# Mutating a nanobody against a thiamine phosphate synthase/TenI domain protein

A proline in a short loop between helices is the landmark of this site, with isoleucines, polar side chains and charges around it. The target is a thiamine phosphate synthase/TenI domain-containing protein from a Flavobacteriales bacterium, and the binder is a nanobody.

Target sequence: MEVIVITSSSEKEKEITQIIRLFENGLQTLHIRKPKWSTKDISLFIESIPQEYHSKIVIHGHYKLAVKYKLKGIHLHRKHRNNKLKNRWNRLLIKLRHPSLIITSTFNSIESLRENSLSLDYVFLNSVFTSHSYYNKDEEAGVNLLKSILNKANIPVYALGGVTKDRIDVVRAAGFQGVGLSSAVWKHIDKNPQEVLSLIQAA

Starting nanobody: QVQLQESGGGLVQAGGSLRLSCKASGITLSSYTTTWYRQAPGKERELVALIARGGYITTVDSVKGRFTISRDNVQNTVYLEMNNLKPEDTAVYYCNAYNPDSGVSYWGQGTQVTVSS

Modelled complex:
């Protein structure tokens, strides 16, 4: 089971130092998501990360930066996940300039994932533990429901939203490829880095 | 013709200090991300510290508080101030300059740092 870390959504002190620590301790994929930052701000952020880690980075929006810095991939916003001519053309242009690029996205429901016509390398299923739709009062029934759904997905699915240390076994039992972590990392890594590092290594 | 020249290495007692310099010719370091790496015998090269072309500084935990990276744009030189040196800091130290717009990278030849107990 793989762990993917997503950056803090806003500016966080010492974030880049902690990103380097995560990579040194076996993190393979970092998602940069800064929804209020300009492309220039994100460009400066990436340039502050050592070049050898750029191939492990997936960028949310700002897709031209994946070409500029030879990043691992892009993470599509919902509005860009369609096959309209403009979006198909933009994805084609990025792939011509960066052929090994992976393409990922987040789905807020299984229904929207099933309706997806785009070839994605992996996806997040959001709100797995914070949503009452998939996992609520009966842990065993919730796991069996997720297992049935994920068996039909035909794409690697990572659990996102409400994923805590005590829920990692549930994620594994349901058949997720792994987990996406954000606040579980950034709330604790300054005070207790070993606890956070044990989460990265718990697969 | 681009050249990065490291200097300032040598033999020093544990607890001592050294200042490494990476002087550039043929490029302007303020347009590059400059990184110090080190490689001990039989080990993989590892990151020590970097200064991004925008001025942001990153230092790895193993040397945090002991090593300081800085850039002097007038002298076109990046420095690594190394304090409270330990035998495990013994390595060849390399300077790298990287331009993310062009993807071009330049390396110096390295300078030996030896910390005796």

All structures were modelled, and every effect came from comparing computed interfaces rather than from measurement. Numbering is sequential along each chain, not an antibody scheme. Mutations are always in the nanobody, and each mutant was compared with the best design so far, the working design.

## p.Thr58Tyr and p.Asp101Ser

Thr58 in CDR2 lay against target Ile16 and Ile20 and hydrogen-bonded to the backbone of target Ser48. Asp101 in CDR3 formed a salt bridge with target Lys68.

This mutant was predicted to bind far more loosely than the starting design. No reliable complex emerged. Tyrosine may have crowded the threonine's niche, while serine gave up a useful charge.

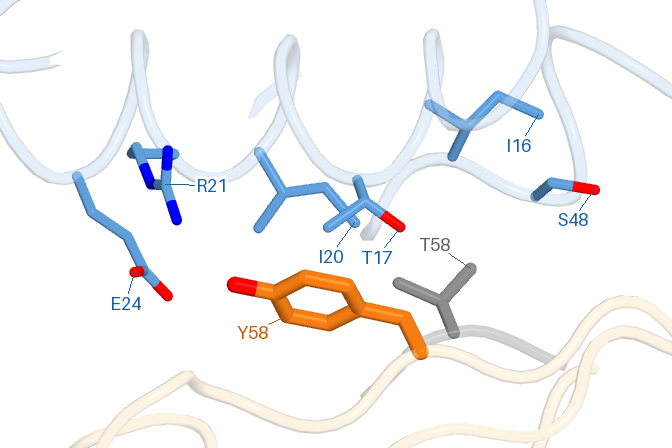
p.Thr58Tyr near target Ile16, Ile20 and Ser48, with the old side chain gray, the new one orange and target residues blue. The close-ups each come from a single predicted structure, whose polar contacts are dashed; a bond that most other predictions lack is treated as absent in the text.

## p.Ser31Asp and p.Tyr98Trp

Ser31 in CDR1 had no lasting contact, while Tyr98 in CDR3 rested on target Gln51.

Relative to the working design, this pair seemed to favor complex formation, and it was carried forward. Trp98 reached target His54 as well as Gln51, whereas Asp31 stayed unengaged. The broader ring was the likelier contributor, even though Thr58 lost its hydrogen bond.

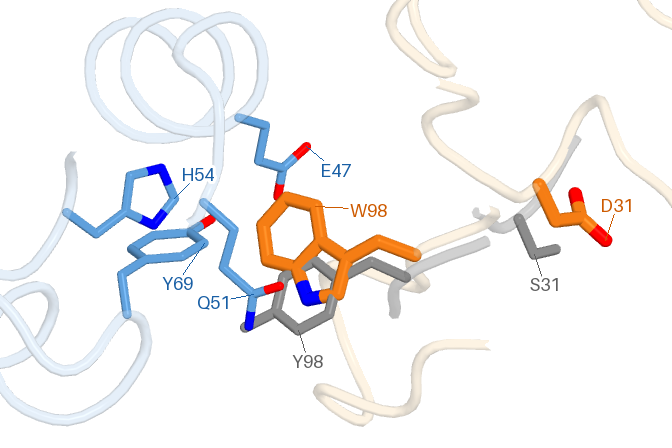
p.Tyr98Trp and p.Ser31Asp, with target Gln51, His54 and Tyr69.

## p.Thr59Ser and p.Asp101Ser

Thr59 in CDR2 grazed target Thr17. Asp101 paired with target Lys68 but also sat near the like charge of target Glu47.

Predicted affinity decreased, and the mutant was dropped. Ser59 still grazed Thr17, but Ser101 held no contact. The salt bridge was probably worth more than relief from repulsion.

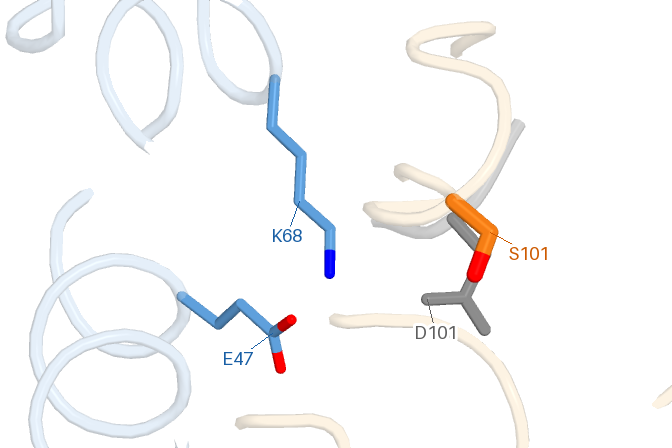
p.Asp101Ser beside target Glu47 and Lys68.

## p.Leu50Met and p.Gly103Ile

Leu50 in CDR2 leaned on target Pro50, and Gly103 in CDR3 skimmed target Gln51.

The model could hardly distinguish this mutant from the working design, which stayed. Met50 spread over target Ser48, Ile49 and Pro50, while Ile103 made no lasting contact. A flexible hydrophobic residue apparently fitted at 50, but wider coverage brought the pair no net gain.

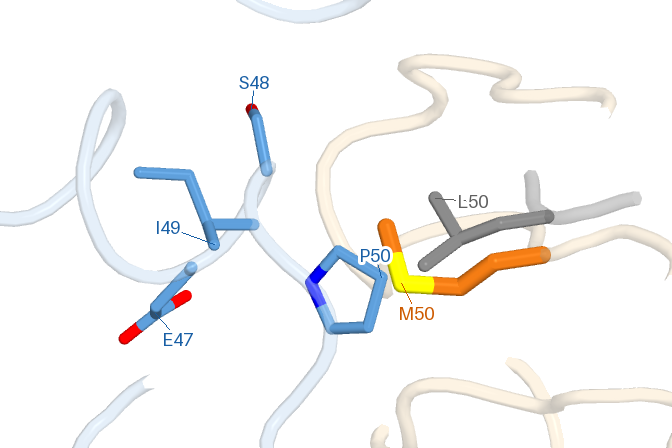
p.Leu50Met against target Ser48, Ile49 and Pro50.

## p.Tyr56Ser and p.Thr59Asp

In CDR2, Tyr56 covered target Ile16 and Ser48, and Thr59 only brushed target Thr17.

The prediction favored this mutant, making it the working design. Ser56 kept little contact, but Asp59 added side-chain and backbone hydrogen bonds to Thr17, and Thr58 regained its bond to the Ser48 backbone. These polar contacts may have outweighed the lost ring.

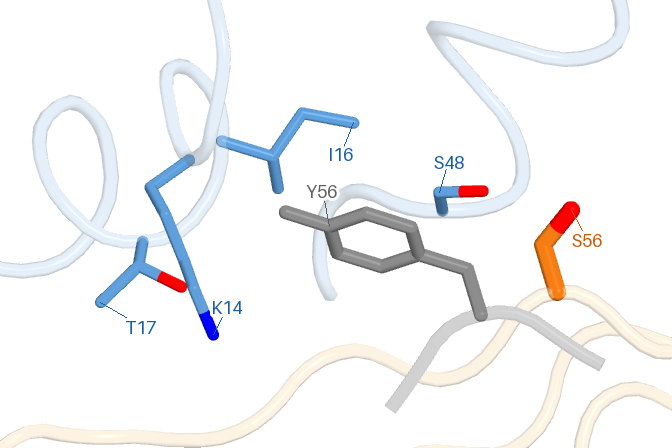
p.Tyr56Ser near target Ile16 and Ser48.

## p.Asp59Ser and p.Asp101Ala

Asp59 hydrogen-bonded to target Thr17, and Asp101 bridged to target Lys68.

Computed affinity fell sharply, so neither mutation was kept. Ser59 retained only the backbone hydrogen bond, and Ala101 had no partner. Removing both carboxylates plausibly weakened separate anchors at once.

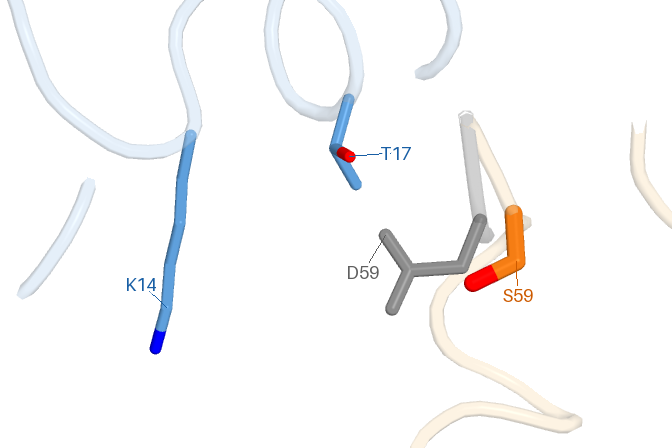
p.Asp59Ser beside target Lys14 and Thr17.

## p.Thr58Tyr and p.Trp98Arg

Thr58 touched target Ile16 and the Ser48 backbone. Trp98 by now lay across target Gln51, His54 and Tyr69.

Binding was predicted to be far looser, and the mutant was discarded. The model found no dependable arrangement. Crowding at 58 was again a suspect, but so was replacing a broad ring with a flexible, charged chain.

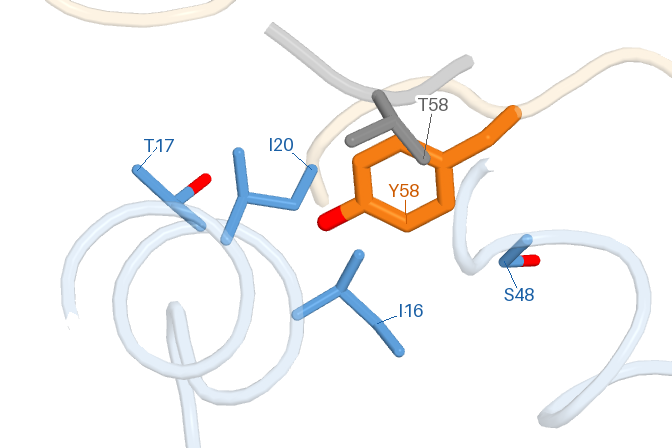
p.Thr58Tyr among target Ile16, Thr17, Ile20 and Ser48.

## p.Thr33Tyr and p.Asp101Glu

Thr33 in CDR1 just reached target Glu47, while Asp101 paired with target Lys68.

This pair seemed to strongly disfavor the modelled complex and was set aside. Its placement was uncertain. Since glutamate preserved the charge, tyrosine's bulk was a reasonable suspect, although the longer acid might also have fitted poorly.

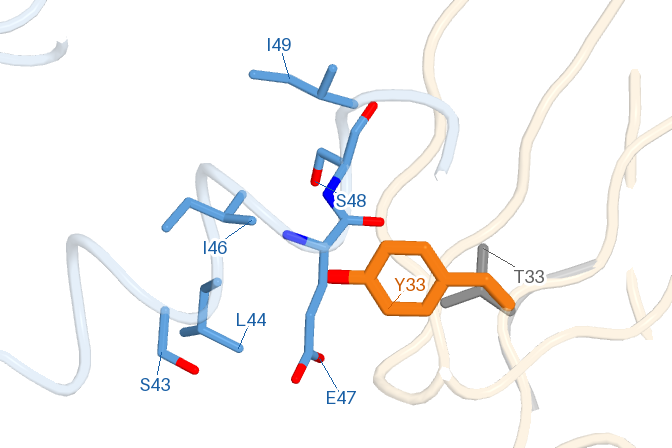
p.Thr33Tyr, overlaid on the earlier pose, near target Leu44, Glu47 and Ser48.

## p.Thr33Ser and p.Trp98Tyr

Thr33 had only marginal contact with target Glu47, whereas Trp98 spanned target Gln51, His54 and Tyr69.

Expected affinity decreased, leaving the working design in place. Ser33 behaved much like threonine, but Tyr98 covered only Gln51. That supported the idea that tryptophan's larger surface mattered.

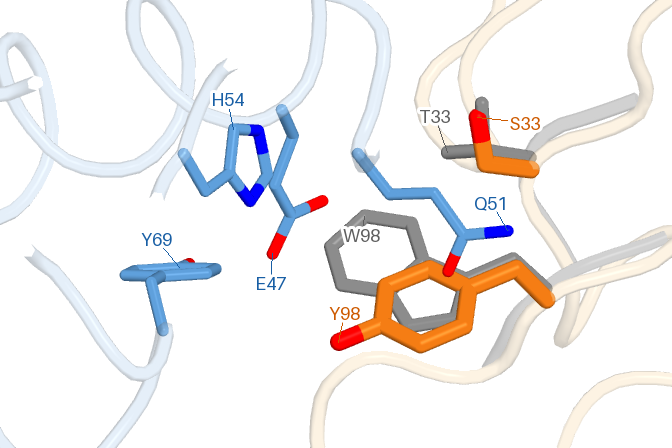
p.Trp98Tyr and p.Thr33Ser, with target Glu47, Gln51, His54 and Tyr69.

## p.Thr33Ala and p.Asp59Asn

Thr33 skimmed target Glu47, and Asp59 hydrogen-bonded to target Thr17.

Predicted binding was about the same, and the mutant was not adopted. Ala33 had no stable contact, and Asn59 merely brushed Thr17. The contacts did not explain this tolerance, which cautioned against treating Asp59's hydrogen bonds as essential.

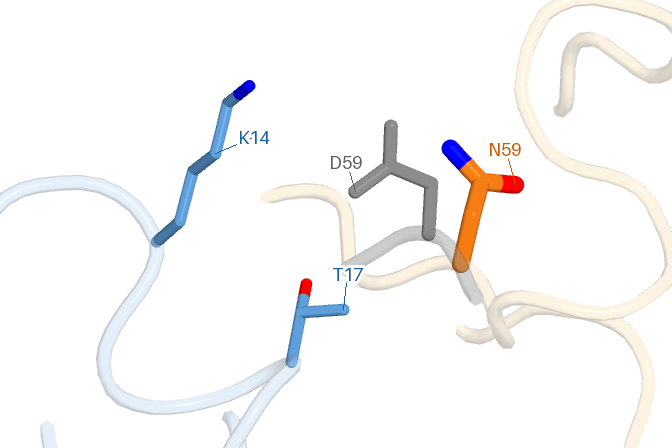
p.Asp59Asn beside target Lys14 and Thr17.

## p.Leu50Arg and p.Trp98Arg

Leu50 sat on target Ser48 and Pro50, and Trp98 on target Gln51, His54 and Tyr69.

Against the working design, this mutant seemed to disfavor binding heavily and was dropped. No trustworthy complex was modelled. Both arginines put charge where hydrophobic side chains had packed, probably at a high cost in lost hydration.

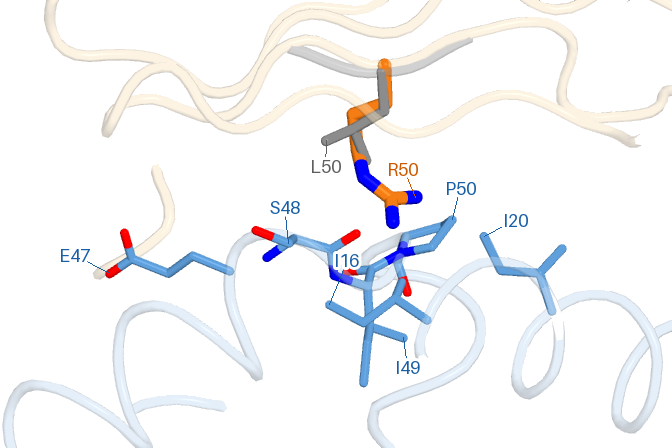
p.Leu50Arg, overlaid on the earlier pose, near target Ser48, Ile49 and Pro50.

## p.Gly54Ser and p.Ser56Arg

In CDR2, Gly54 had no consistent partner, and Ser56 grazed target Ser48.

Predicted affinity increased, and this became the working design. Ser54 brushed target Leu44, while Arg56 lightly touched target Ile16, Phe45 and Ser48. Such faint contacts explained little, though serine may have steadied the loop.

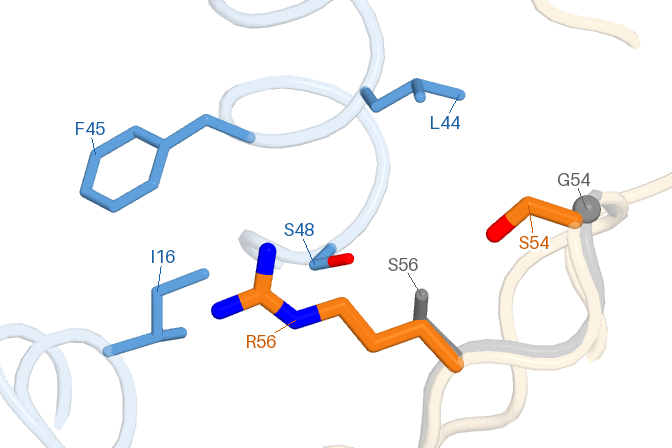
p.Ser56Arg and p.Gly54Ser near target Ile16, Leu44, Phe45 and Ser48.

## p.Ala52Phe and p.Ser54Gly

Ala52 in CDR2 just touched target Glu47 and Ser48, and Ser54 just touched target Leu44.

The mutant was predicted to be far looser and was not kept. It had no convincing pose. Earlier designs had docked with Gly54, so the phenyl ring was the likelier obstacle. A light contact need not mean spare room.

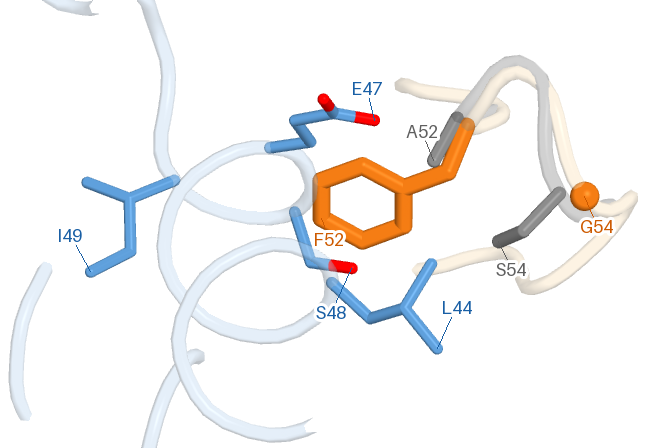
p.Ala52Phe and p.Ser54Gly, overlaid on the earlier pose, near target Leu44, Glu47 and Ser48.

## p.Arg56Trp and p.Pro100Arg

Arg56 skimmed target Ile16, Phe45 and Ser48. Pro100 in CDR3 pressed against target Glu47.

The model strongly disfavored this complex, so the working design stood. No binding mode could be trusted. Position 56 had accommodated tyrosine before, which cast more suspicion on losing proline's rigidity and placing a positive charge near target Lys68.

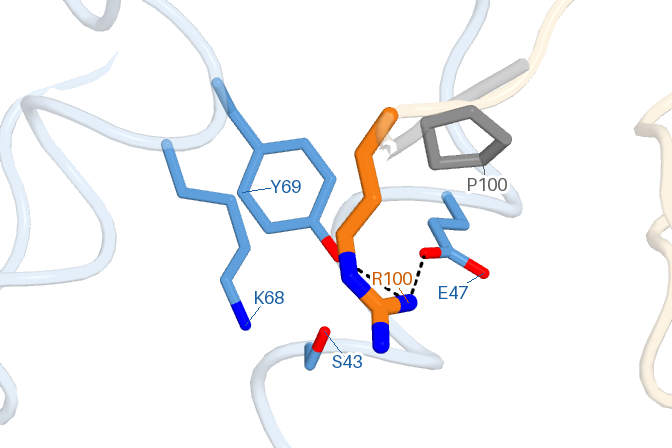
p.Pro100Arg near target Glu47, Lys68 and Tyr69.

## p.Arg53His and p.Arg56Ser

Arg53 in CDR2 formed a salt bridge with target Glu47, despite lying near target Lys68. Arg56 lightly touched target Ile16, Phe45 and Ser48.

Computed affinity dropped steeply, and the pair was rejected. His53 lay against Glu47 and hydrogen-bonded to it, while Ser56 only grazed Ser48. Asp59 also lost a salt bridge that the working design made with target Lys14. Mostly neutral histidine was probably a poor substitute for arginine, though the reversal at 56 may have contributed.

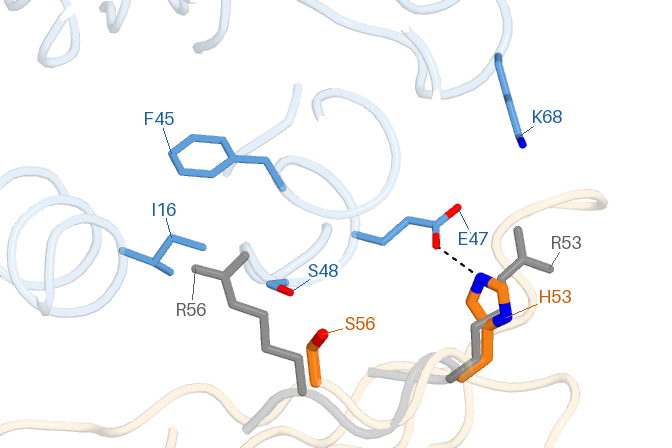
p.Arg53His and p.Arg56Ser, with target Ile16, Phe45, Glu47, Ser48 and Lys68.

## p.Ala52Phe and p.Asn99Val

Ala52 sat at the edge of target Glu47 and Ser48, while Asn99 in CDR3 had no regular contact.

Predicted binding was far looser, and the mutant was discarded. Again the model could not place it reliably. The recurrence with Phe52 suggested crowding, although valine could have disturbed CDR3.

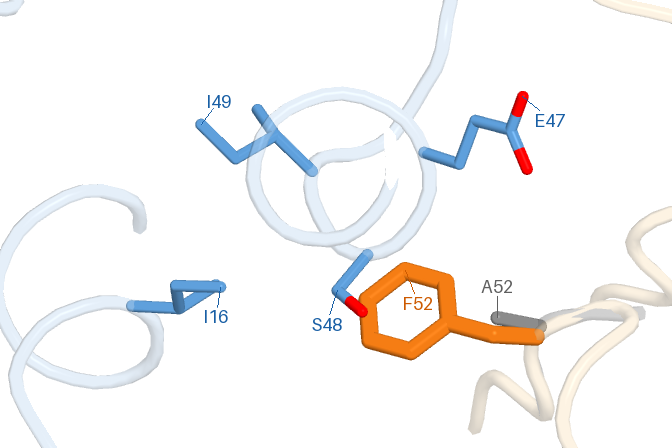
p.Ala52Phe, overlaid on the earlier pose, near target Glu47, Ser48 and Ile49.

## The final design

The best design carried p.Ser31Asp, p.Gly54Ser, p.Tyr56Arg, p.Thr59Asp and p.Tyr98Trp. It was predicted to bind far better than the start, with a confidently modelled interface.

Final nanobody: QVQLQESGGGLVQAGGSLRLSCKASGITLSDYTTTWYRQAPGKERELVALIARSGRITDVDSVKGRFTISRDNVQNTVYLEMNNLKPEDTAVYYCNAWNPDSGVSYWGQGTQVTVSS

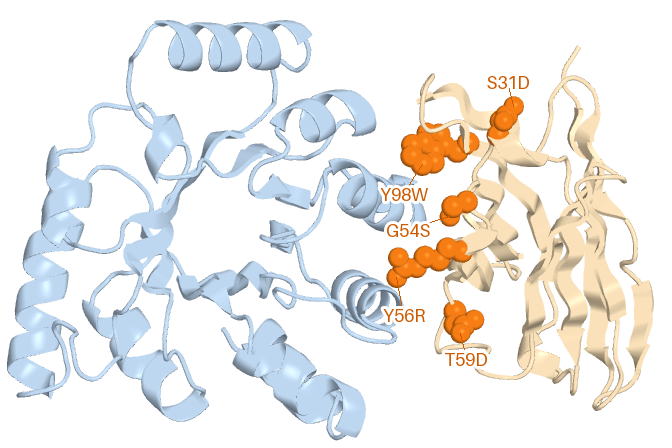
The final complex, with the target pale blue, the nanobody pale orange and side chains that differ from the start as orange spheres.

## What this target wants

The predictions favored hydrophobic cover over target Pro50, supplied by nanobody Leu47 and Leu50, with methionine tolerated at 50. They favored tryptophan at 98 across target Gln51, His54 and Tyr69, and compact Thr58 against target Ile16 and the Ser48 backbone.

Around that core, they favored matched charges: nanobody Arg53 with target Glu47, Asp101 with target Lys68 and, less critically, Asp59 with target Lys14. Nanobody Pro100 rested on target Glu47. In the framework, Asp61 paired with target Arg21 and Tyr37 hydrogen-bonded to target Glu52, but neither was varied.

The predictions argued against aromatic bulk at nanobody positions 33, 52 and 58, arginine at 50, 98 and 100, and removing the charge at 53 or 101. Because every mutant carried paired mutations, these preferences for individual positions remain inferences.